# A nanobody against a bacterial MazF family regulator

The target was a bacterial MazF family transcriptional regulator, possibly one domain of it: MGTPAAGSVVLVPFPFSDLSQSKRRPAVVLAEAGRGDWILCQITSKAYADSRAVLLTDDDFECGSLRIESHARPAKLFTAHEGLFISEPGVLTAASLKRIRDTVVTVIQGKP

The starting binder was a nanobody (VHH) of 112 residues: EVQLVESGGGLVQAGGSLRLSCVASGINIKDNLLAWYRQPPGNERDWVATIFETETRYADSVKGRFTVSRDNAKNTLYLQMNSLEPEDTATYYCWDYQHQIWGQGTLVTVSS

In silico complex, binder last:
């Protein structure tokens, strides 16, 4: 696995998750947090109504794939060290990364 | 309640070896992502190594010298440190990623 960058999609356990159900979940790397730490946004394949979810299909990947229609969850942010990333199934296009980042900013500002 | 207790630290000569232990309670280490961090005197904590399932990762500064492992029957995480150098002097912490819980730390001092 190469050096992570913003737009990388990685498999990582989510913090505070119940590992009895799933040990590896996808997340998109959004930004550096310093000292090898990164801010990430959870991705889910579950069909779930969330007006802030960002749809991800194969067209959103510059390389690689999640192989199933997925959604980034801009309200589900967490920090993890790059040494905790298990694998990298793909990298998003710059446009798709920007869309997710813009939605995260909207969420943080308290906008619908 | 999740608790992590490190032990095995001490004073060691440069070039020597030391094995640290981290005994966990309230979790099953088999199922969790566990890591070693270290805090050199006067500095922030630095990531050292990660173990999750069968996968291990190491910081570049310790690759080839340190080995992380676990004994699931004893619910204990280990860090084998070989070819120690003075720059390895630090308080070493065991960390449970999912619960965001640190141990108390064990001091390693490497003298020249």
């Amino acid at each position: 696995m190469g050096t992570p960058a913003a737009g990388s999609v990685v498999l990582v356990p989510f913090p505070f998750s119940d590992l009895s159900q799933s040990k590896r979940r996808p997340a998109v790397v959004l930004a550096e947090a310093g000292r090898g730490d990164w801010i990430l946004c959870q991705i889910t394949s579950k069909a779930y109504a969330d007006s802030r979810a960002v749809l991800l299909t194969d067209d959103d990947f510059e390389c690689g794939s999640l192989r199933i229609e997925s959604h980034a969850r801009p309200a589900k942010l967490f920090t993890a060290h790059e040494g905790l990333f298990i694998s990298e199934p793909g990298v998003l296009t710059a446009a798709s990364l920007k869309r997710i980042r813009d939605t995260v900013v909207t969420v943080i500002q308290g906008k619908p | 309640e999740v608790q992590l207790v490190e032990s095995g630290g001490g004073l060691v000569q440069a070039g020597g070896s030391l094995r640290l232990s981290c005994v966990a309670s309230g979790i099953n280490i088999k199922d969790n992502l566990l890591a070693w961090y270290r805090q050199p005197p006067g500095n922030e904590r630095d990531w050292v190594a990660t173990i999750f399932e069968t996968e291990t990762r190491y910081a570049d500064s310790v690759k080839g010298r340190f080995t992380v492992s676990r004994d699931n029957a004893k619910n204990t995480l280990y860090l084998q440190m070989n070819s120690l150098e003075p720059e390895d002097t630090a308080t070493y912490y065991c960390w449970d990623y999912q619960h965001q819980i640190w141990g108390q730390g064990t001091l390693v001092t490497v003298s020249s």

Residues are numbered sequentially along each chain, without an antibody numbering scheme. In the starting model, CDR3 lay along the target's loop from P13 to L19. CDR2 faced target R24 and the stretch from G83 to I86, with L33 of CDR1 close to target P13 and L84. On the binder's framework, W47 rested against target H81 and G83, while E44 and D46 formed salt bridges with target R35.

All structures and binding effects here were computed rather than measured, and may be mistaken. Each step mutated the best design so far, called the reference, and was compared with it.

## CDR2 and neighbouring position 33

Where T was changed to N at position 50, in step 1, the binder's predicted affinity slipped. T50 had hydrogen-bonded to the backbone of target G83 and leaned on target L84. Asparagine can also form hydrogen bonds, but this variant could not be placed reliably on the target, leaving the cause unclear. The starting design remained the reference.

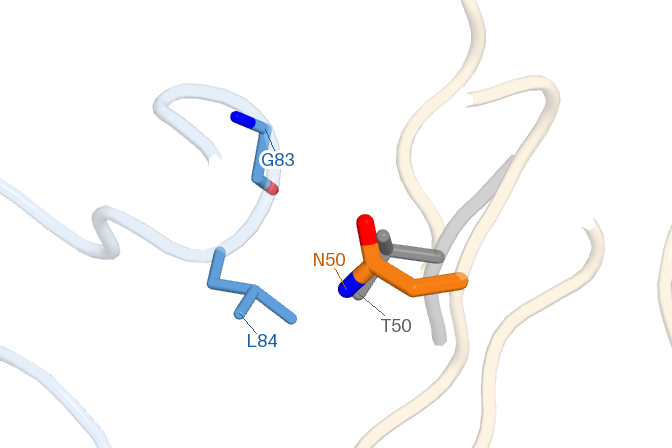
T to N at position 50 near target G83 and L84, with the old side chain in gray, the new one in orange and target residues in blue. Each close-up shows one of several predicted models, with close polar atoms joined by dashes; the text counts only contacts that most of the models share.

In step 2, E to V at position 55 together with R to K at position 57 appeared beneficial to predicted binding. V55 gave up the glutamate's salt bridge with target R24 and only grazed R24 and I86. R57 had hydrogen-bonded to the backbone of target F85 and I86, whereas K57 bonded to that of E82 and F85 and lay against G83. Lysine may have fitted those backbone oxygens better, though neither mutation was tested alone. Both were carried forward.

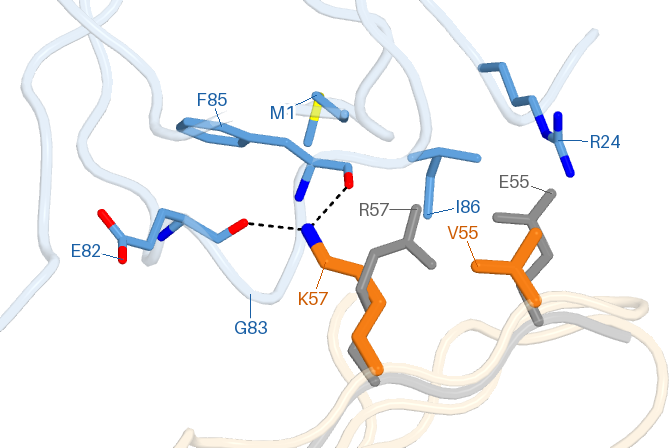
E to V at position 55 and R to K at position 57, with target R24, E82, G83, F85 and I86.

With L to A at position 33, in step 3, the binder's modelled hold on the target tightened. Leucine had touched target P13 and L84, while alanine reached only P13. Binder Y97 and Q100 also lost contact with target F14 and F16, respectively. Lost contacts do not explain a gain, but leucine may have crowded this spot. A33 joined the reference.

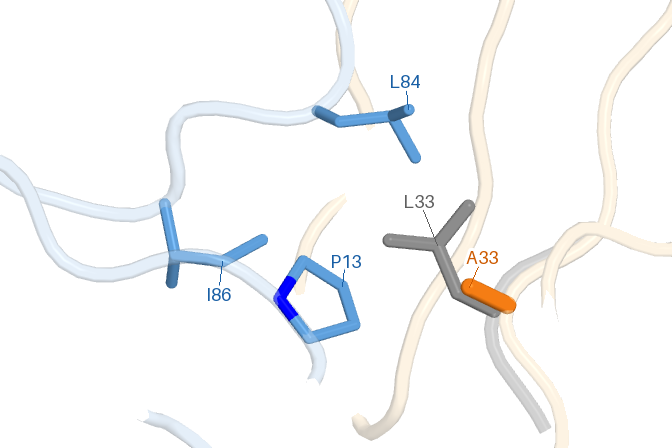
L to A at position 33, with target P13, L84 and I86.

Relative to the reference, A to L at position 33 and K to Y at position 57 made the nanobody a far poorer predicted binder in step 4. No dependable complex emerged. Restoring leucine undid the previous gain, and tyrosine removed the charged amine that had bonded to the target's backbone at E82 and F85, so both may have contributed. Neither was kept.

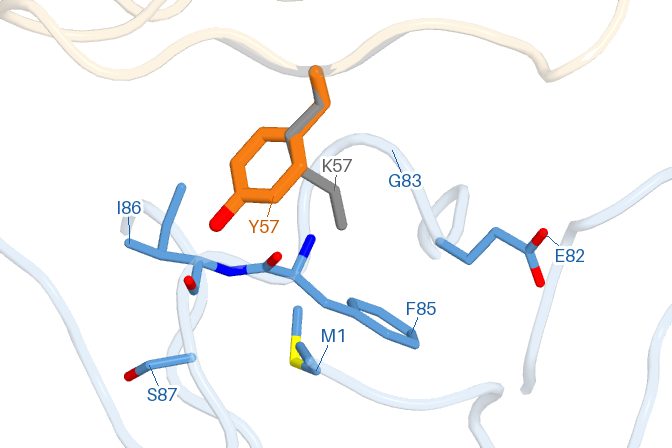
K to Y at position 57, with the variant laid onto the earlier design's pose near target E82, G83, F85 and I86.

## Position 97 in CDR3 and the CDR2 face

Where V was changed to E at position 55 and Y to Q at position 97, in step 5, predicted affinity fell steeply. Glutamine preserved the tyrosine's hydrogen bond to the backbone of target P13 and still touched P13 and L84, but no longer reached P15. E55 only skimmed target I86, on which valine had rested. Binder W95 left target L84, and new contacts from binder T50, Q98 and Q100 evidently did not compensate. Replacing nonpolar surface with flexible polar side chains may have been the cost. The reference stood.

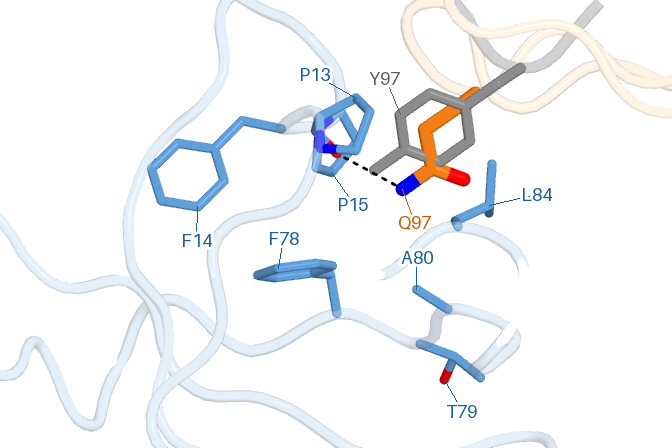
Y to Q at position 97, with target P13, P15, F78 and L84.

In step 6, T to N at position 50 combined with Y to H at position 97 appeared to benefit computed binding. N50 kept the hydrogen bond to the backbone of target G83 and also nestled against G83 and L84. Histidine retained the tyrosine's contacts and added target F78, suggesting that a smaller ring with hydrogen-bonding nitrogens suited this pocket. Binder Q98 gained a backbone-to-backbone bond with target F16, although K57 lost its bond to target E82 and W95 left target L84.

Both mutations were adopted. Since N50 alone had fared worse in step 1, either histidine supplied the gain or the asparagine's effect depended on its surroundings.

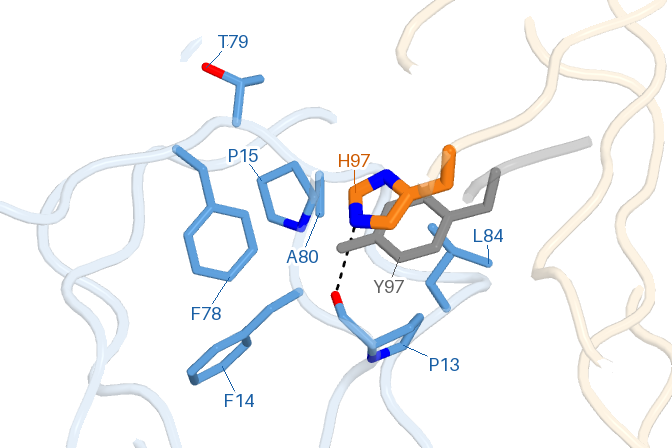
Y to H at position 97, with target P13, P15, F78 and L84.

With F to M at position 52 and H to I at position 97, in step 7, the predicted hold loosened greatly. F52 had spanned target P13, K23, R24 and I86, and H97 had both filled its pocket and bonded to the target's backbone. The variant had no convincing placement. Losing both flat rings was a plausible cause, though their shares could not be separated, and the mutations were dropped.

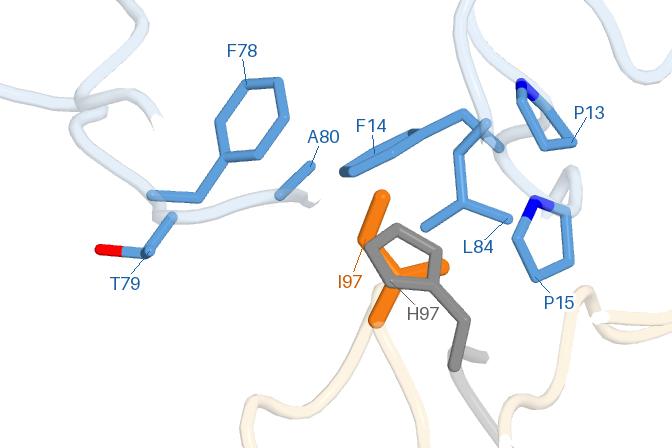
H to I at position 97, with target P13, P15, F78 and L84.

Compared with the reference, N to T at position 50 and H to L at position 97 gave a poorer predicted binder in step 8. Leucine touched target P15 and L84 but lost P13 and F78, and its side chain could not form a hydrogen bond. T50 retained only its bond to target G83. The binder shifted, with D31 meeting target Q21 and S22 while Q98 came away from target F16 and L19. Nonpolar bulk alone seemed insufficient at position 97, and the reference was retained.

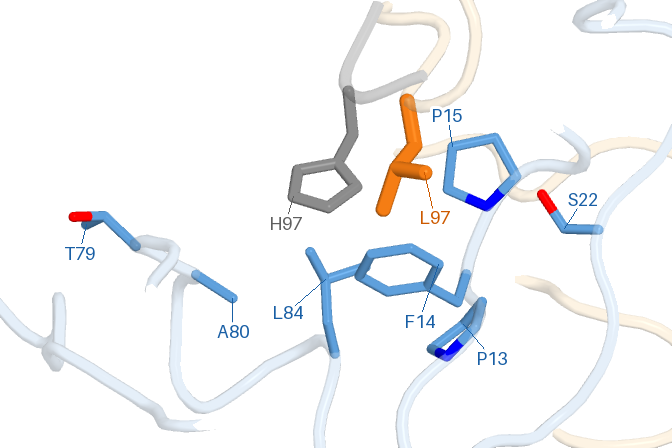
H to L at position 97, with target P13, P15, S22 and L84.

## The target's K23 and R24, and the pocket at P13

Where D was changed to Q at position 31 and E to Y at position 53, in step 9, computed affinity dropped sharply. D31 had rested against target K23, which glutamine hardly reached. Y53 settled on K23 but gave up the glutamate's salt bridge with target R24, and binder N50 lost its grip on target G83. Removing both negative charges beside these basic residues probably hurt. Neither mutation went forward.

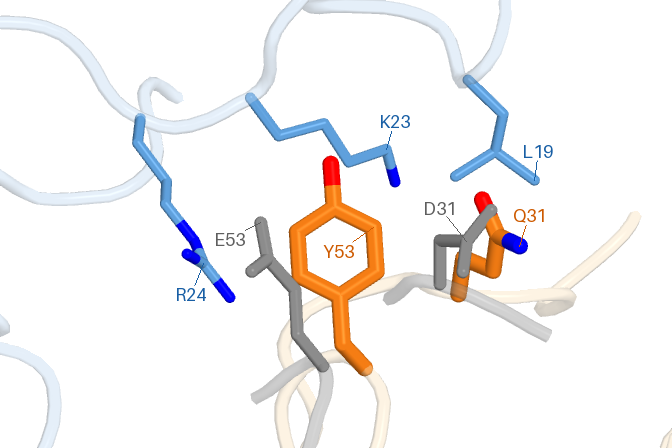
D to Q at position 31 and E to Y at position 53, with target L19, K23 and R24.

In step 10, N to T at position 50 with H to Q at position 97 appeared detrimental to modelled binding. T50 still bonded to target G83 and touched L84, but Q97 kept only L84 among the histidine's partners. Binder Q98 lost its backbone bond to target F16, and Q100 left target P15 and F16, although K57 regained its bond to target E82. A rigid ring at position 97 may have helped to position the rest of CDR3. The reference did not change.

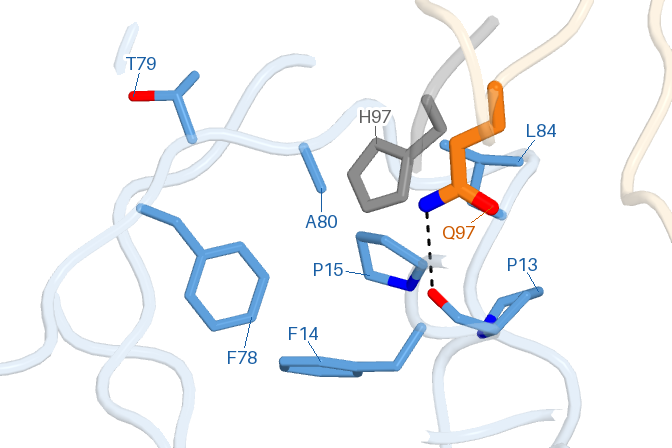
H to Q at position 97, with target P13, P15, F78 and L84.

With D to Y at position 31 and A to S at position 33, in step 11, the expected hold became much looser, and no trustworthy complex was found. Tyrosine put a bulky neutral ring where an acid had faced target K23, while serine brought a hydroxyl up to the nonpolar ring of target P13. Either could have been unfavorable, and both were discarded.

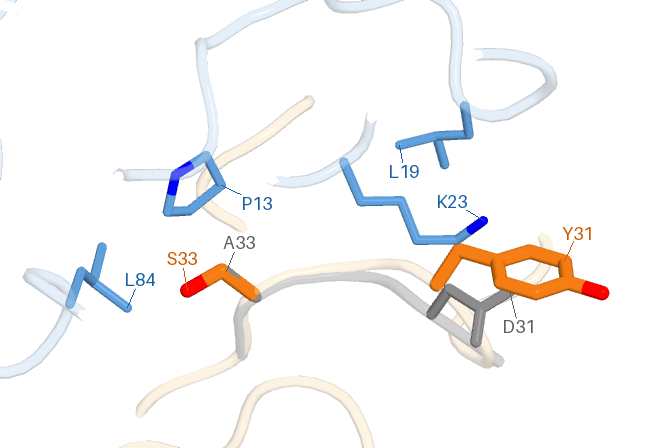
D to Y at position 31 and A to S at position 33, with the variant laid onto the earlier design's pose near target P13, L19, K23 and L84.

## CDR1 and CDR2 around the rim of the site

Relative to the reference, I to L at position 29 produced a roughly equivalent predicted binder in step 12. Neither isomer touched the target consistently, which fitted the lack of effect. Binder N50 lost its hydrogen bond to target G83 and F52 lost contact with target R24, without evident cost. The mutation was not taken up at this step.

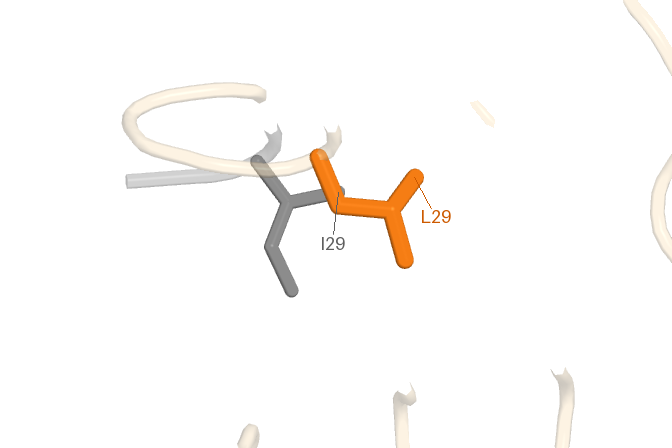
I to L at position 29, with no target residue close enough to be drawn.

Where A was changed to V at position 33 and V to I at position 55, in step 13, predicted affinity declined steeply. Like the valine before it, I55 merely brushed target R24. V33 reached target L84 as well as P13, just as leucine once had, and binder N50 lost its hydrogen bond and packing at target G83. Extra bulk at position 33 was therefore the likelier cause, though it was not isolated here. The reference stayed.

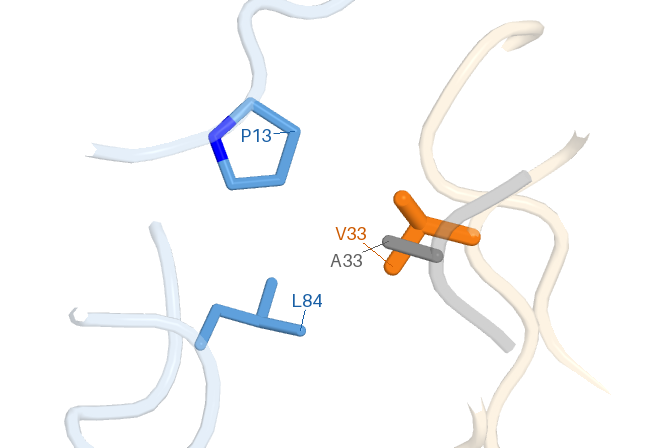
A to V at position 33, with target P13 and L84.

In step 14, F to A at position 52 plus E to L at position 53 appeared highly detrimental to predicted binding. The variant could not be positioned with any certainty. Alanine removed the ring that had lain between target P13 and I86, and leucine could not form a salt bridge with target R24. CDR2 had probably lost both shape and charge complementarity, and the pair was set aside.

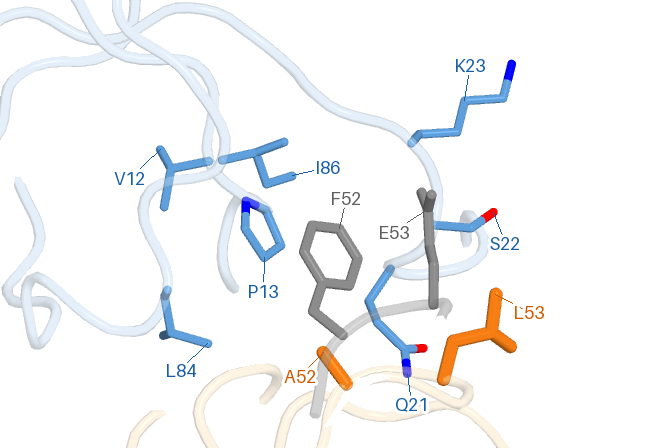
F to A at position 52 and E to L at position 53, with target P13, K23, L84 and I86.

With D to E at position 31 and N to L at position 32, in step 15, the computed hold was essentially unchanged. E31 preserved both the negative charge and the contact with target K23. L32 rested on target L19, which asparagine had scarcely reached, but binder Q98 lost L19 and H97 lost target P15. These changes may have cancelled out, and the reference was kept.

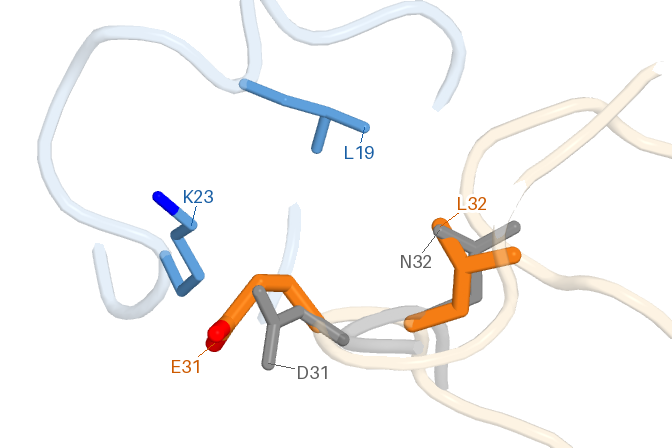
D to E at position 31 and N to L at position 32, with target L19 and K23.

Against the reference, D to E at position 31 and K to Y at position 57 made a much poorer predicted binder in step 16, with no reliable binding geometry. Lysine had lain on target G83 and bonded to the backbone of target F85. Because E31 had been tolerated in step 15, while Y57 had also featured in the large loss of step 4, suspicion fell mainly on the tyrosine. Neither mutation was retained.

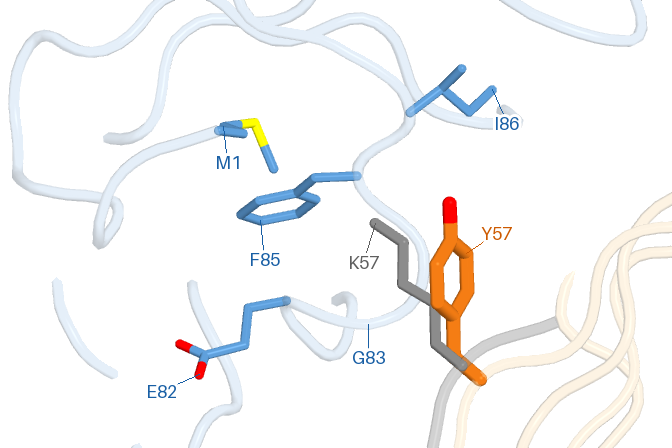
K to Y at position 57, with target E82, G83, F85 and I86.

Where I was changed to L at position 29 and N to V at position 32, in step 17, predicted affinity climbed. Position 29 still made no lasting contact, and V32, like asparagine, only grazed target L19. The visible change was in CDR3, where binder Q98 now pressed against target F16 and S17 and hydrogen-bonded to the backbone of S17. The effect was probably indirect, perhaps through loop shape. L29 alone had been neutral, pointing to V32 or the combination. This variant became the reference.

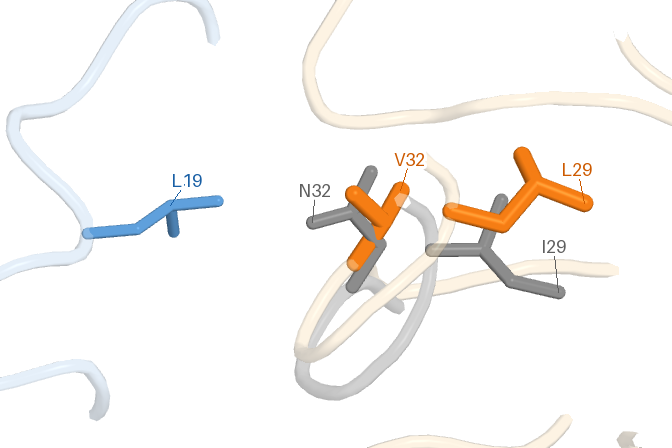
I to L at position 29 and N to V at position 32, with target L19.

## Position 52 and the target's loops

In step 18, F to L at position 52 with Q to L at position 100 appeared strongly detrimental to computed binding. Q100 had lain on target P15 and F16, a nonpolar surface that might have suited leucine, but the variant yielded no credible complex. As with methionine and alanine, removing the ring at position 52 coincided with a large loss, though always alongside another mutation. Both changes were left behind.

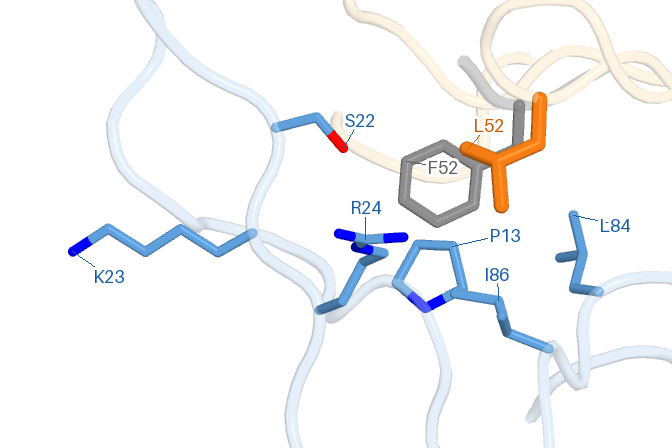
F to L at position 52, with target P13, K23, R24 and I86.

With F to Y at position 52, in step 19, the predicted hold loosened. Tyrosine kept target P13, K23 and I86 and added a hydrogen bond to the backbone of K23. However, it lost target R24, and binder N50 no longer packed against target G83. The hydroxyl may have nudged CDR2 out of place, costing more than its new bond returned. F52 was kept.

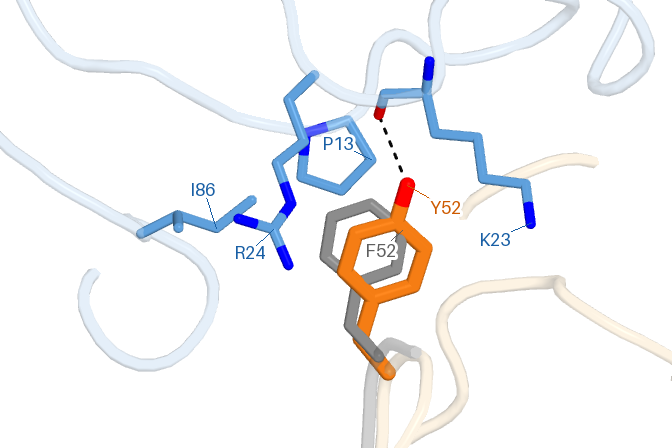
F to Y at position 52, with target P13, K23, R24 and I86.

## The whole interface

The best design came from step 17. It carried L29, V32, A33, N50, V55, K57 and H97, had a confidently modelled interface, and was predicted to bind far better than the start.

Its sequence was: EVQLVESGGGLVQAGGSLRLSCVASGINLKDVALAWYRQPPGNERDWVANIFETVTKYADSVKGRFTVSRDNAKNTLYLQMNSLEPEDTATYYCWDHQHQIWGQGTLVTVSS

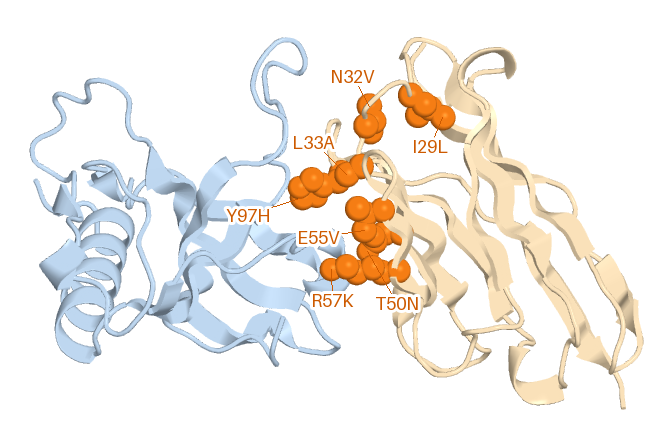
The final complex, with the target in pale blue, the binder in pale orange and the side chains that differ from the start as orange spheres.

Around target P13 and L84, the predictions favored a close fit: a small nonpolar alanine at binder position 33, phenylalanine at 52, and at 97 a histidine that both packed and bonded to the target's backbone. Polar side chains served the backbone from target G83 to F85, with lysine at binder position 57 and asparagine at 50, the latter favored only alongside H97. Acids at binder positions 31 and 53 suited target K23 and R24, whereas position 55 did without one. Binder Q98 and Q100 held the target loop around F16, with Q98 apparently helped from CDR1. Framework E44, D46 and W47 stayed in contact but were never varied.

The predictions argued against bulk or a hydroxyl at position 33, tyrosine at 57, replacing F52, removing the ring at 97 and neutralizing the acids at 31 and 53. Most of these warnings came from paired mutations and so remained inferences. The single mutations at positions 33 and 52 suggested that this target favored side chains that fitted without crowding, even over those that offered an extra contact.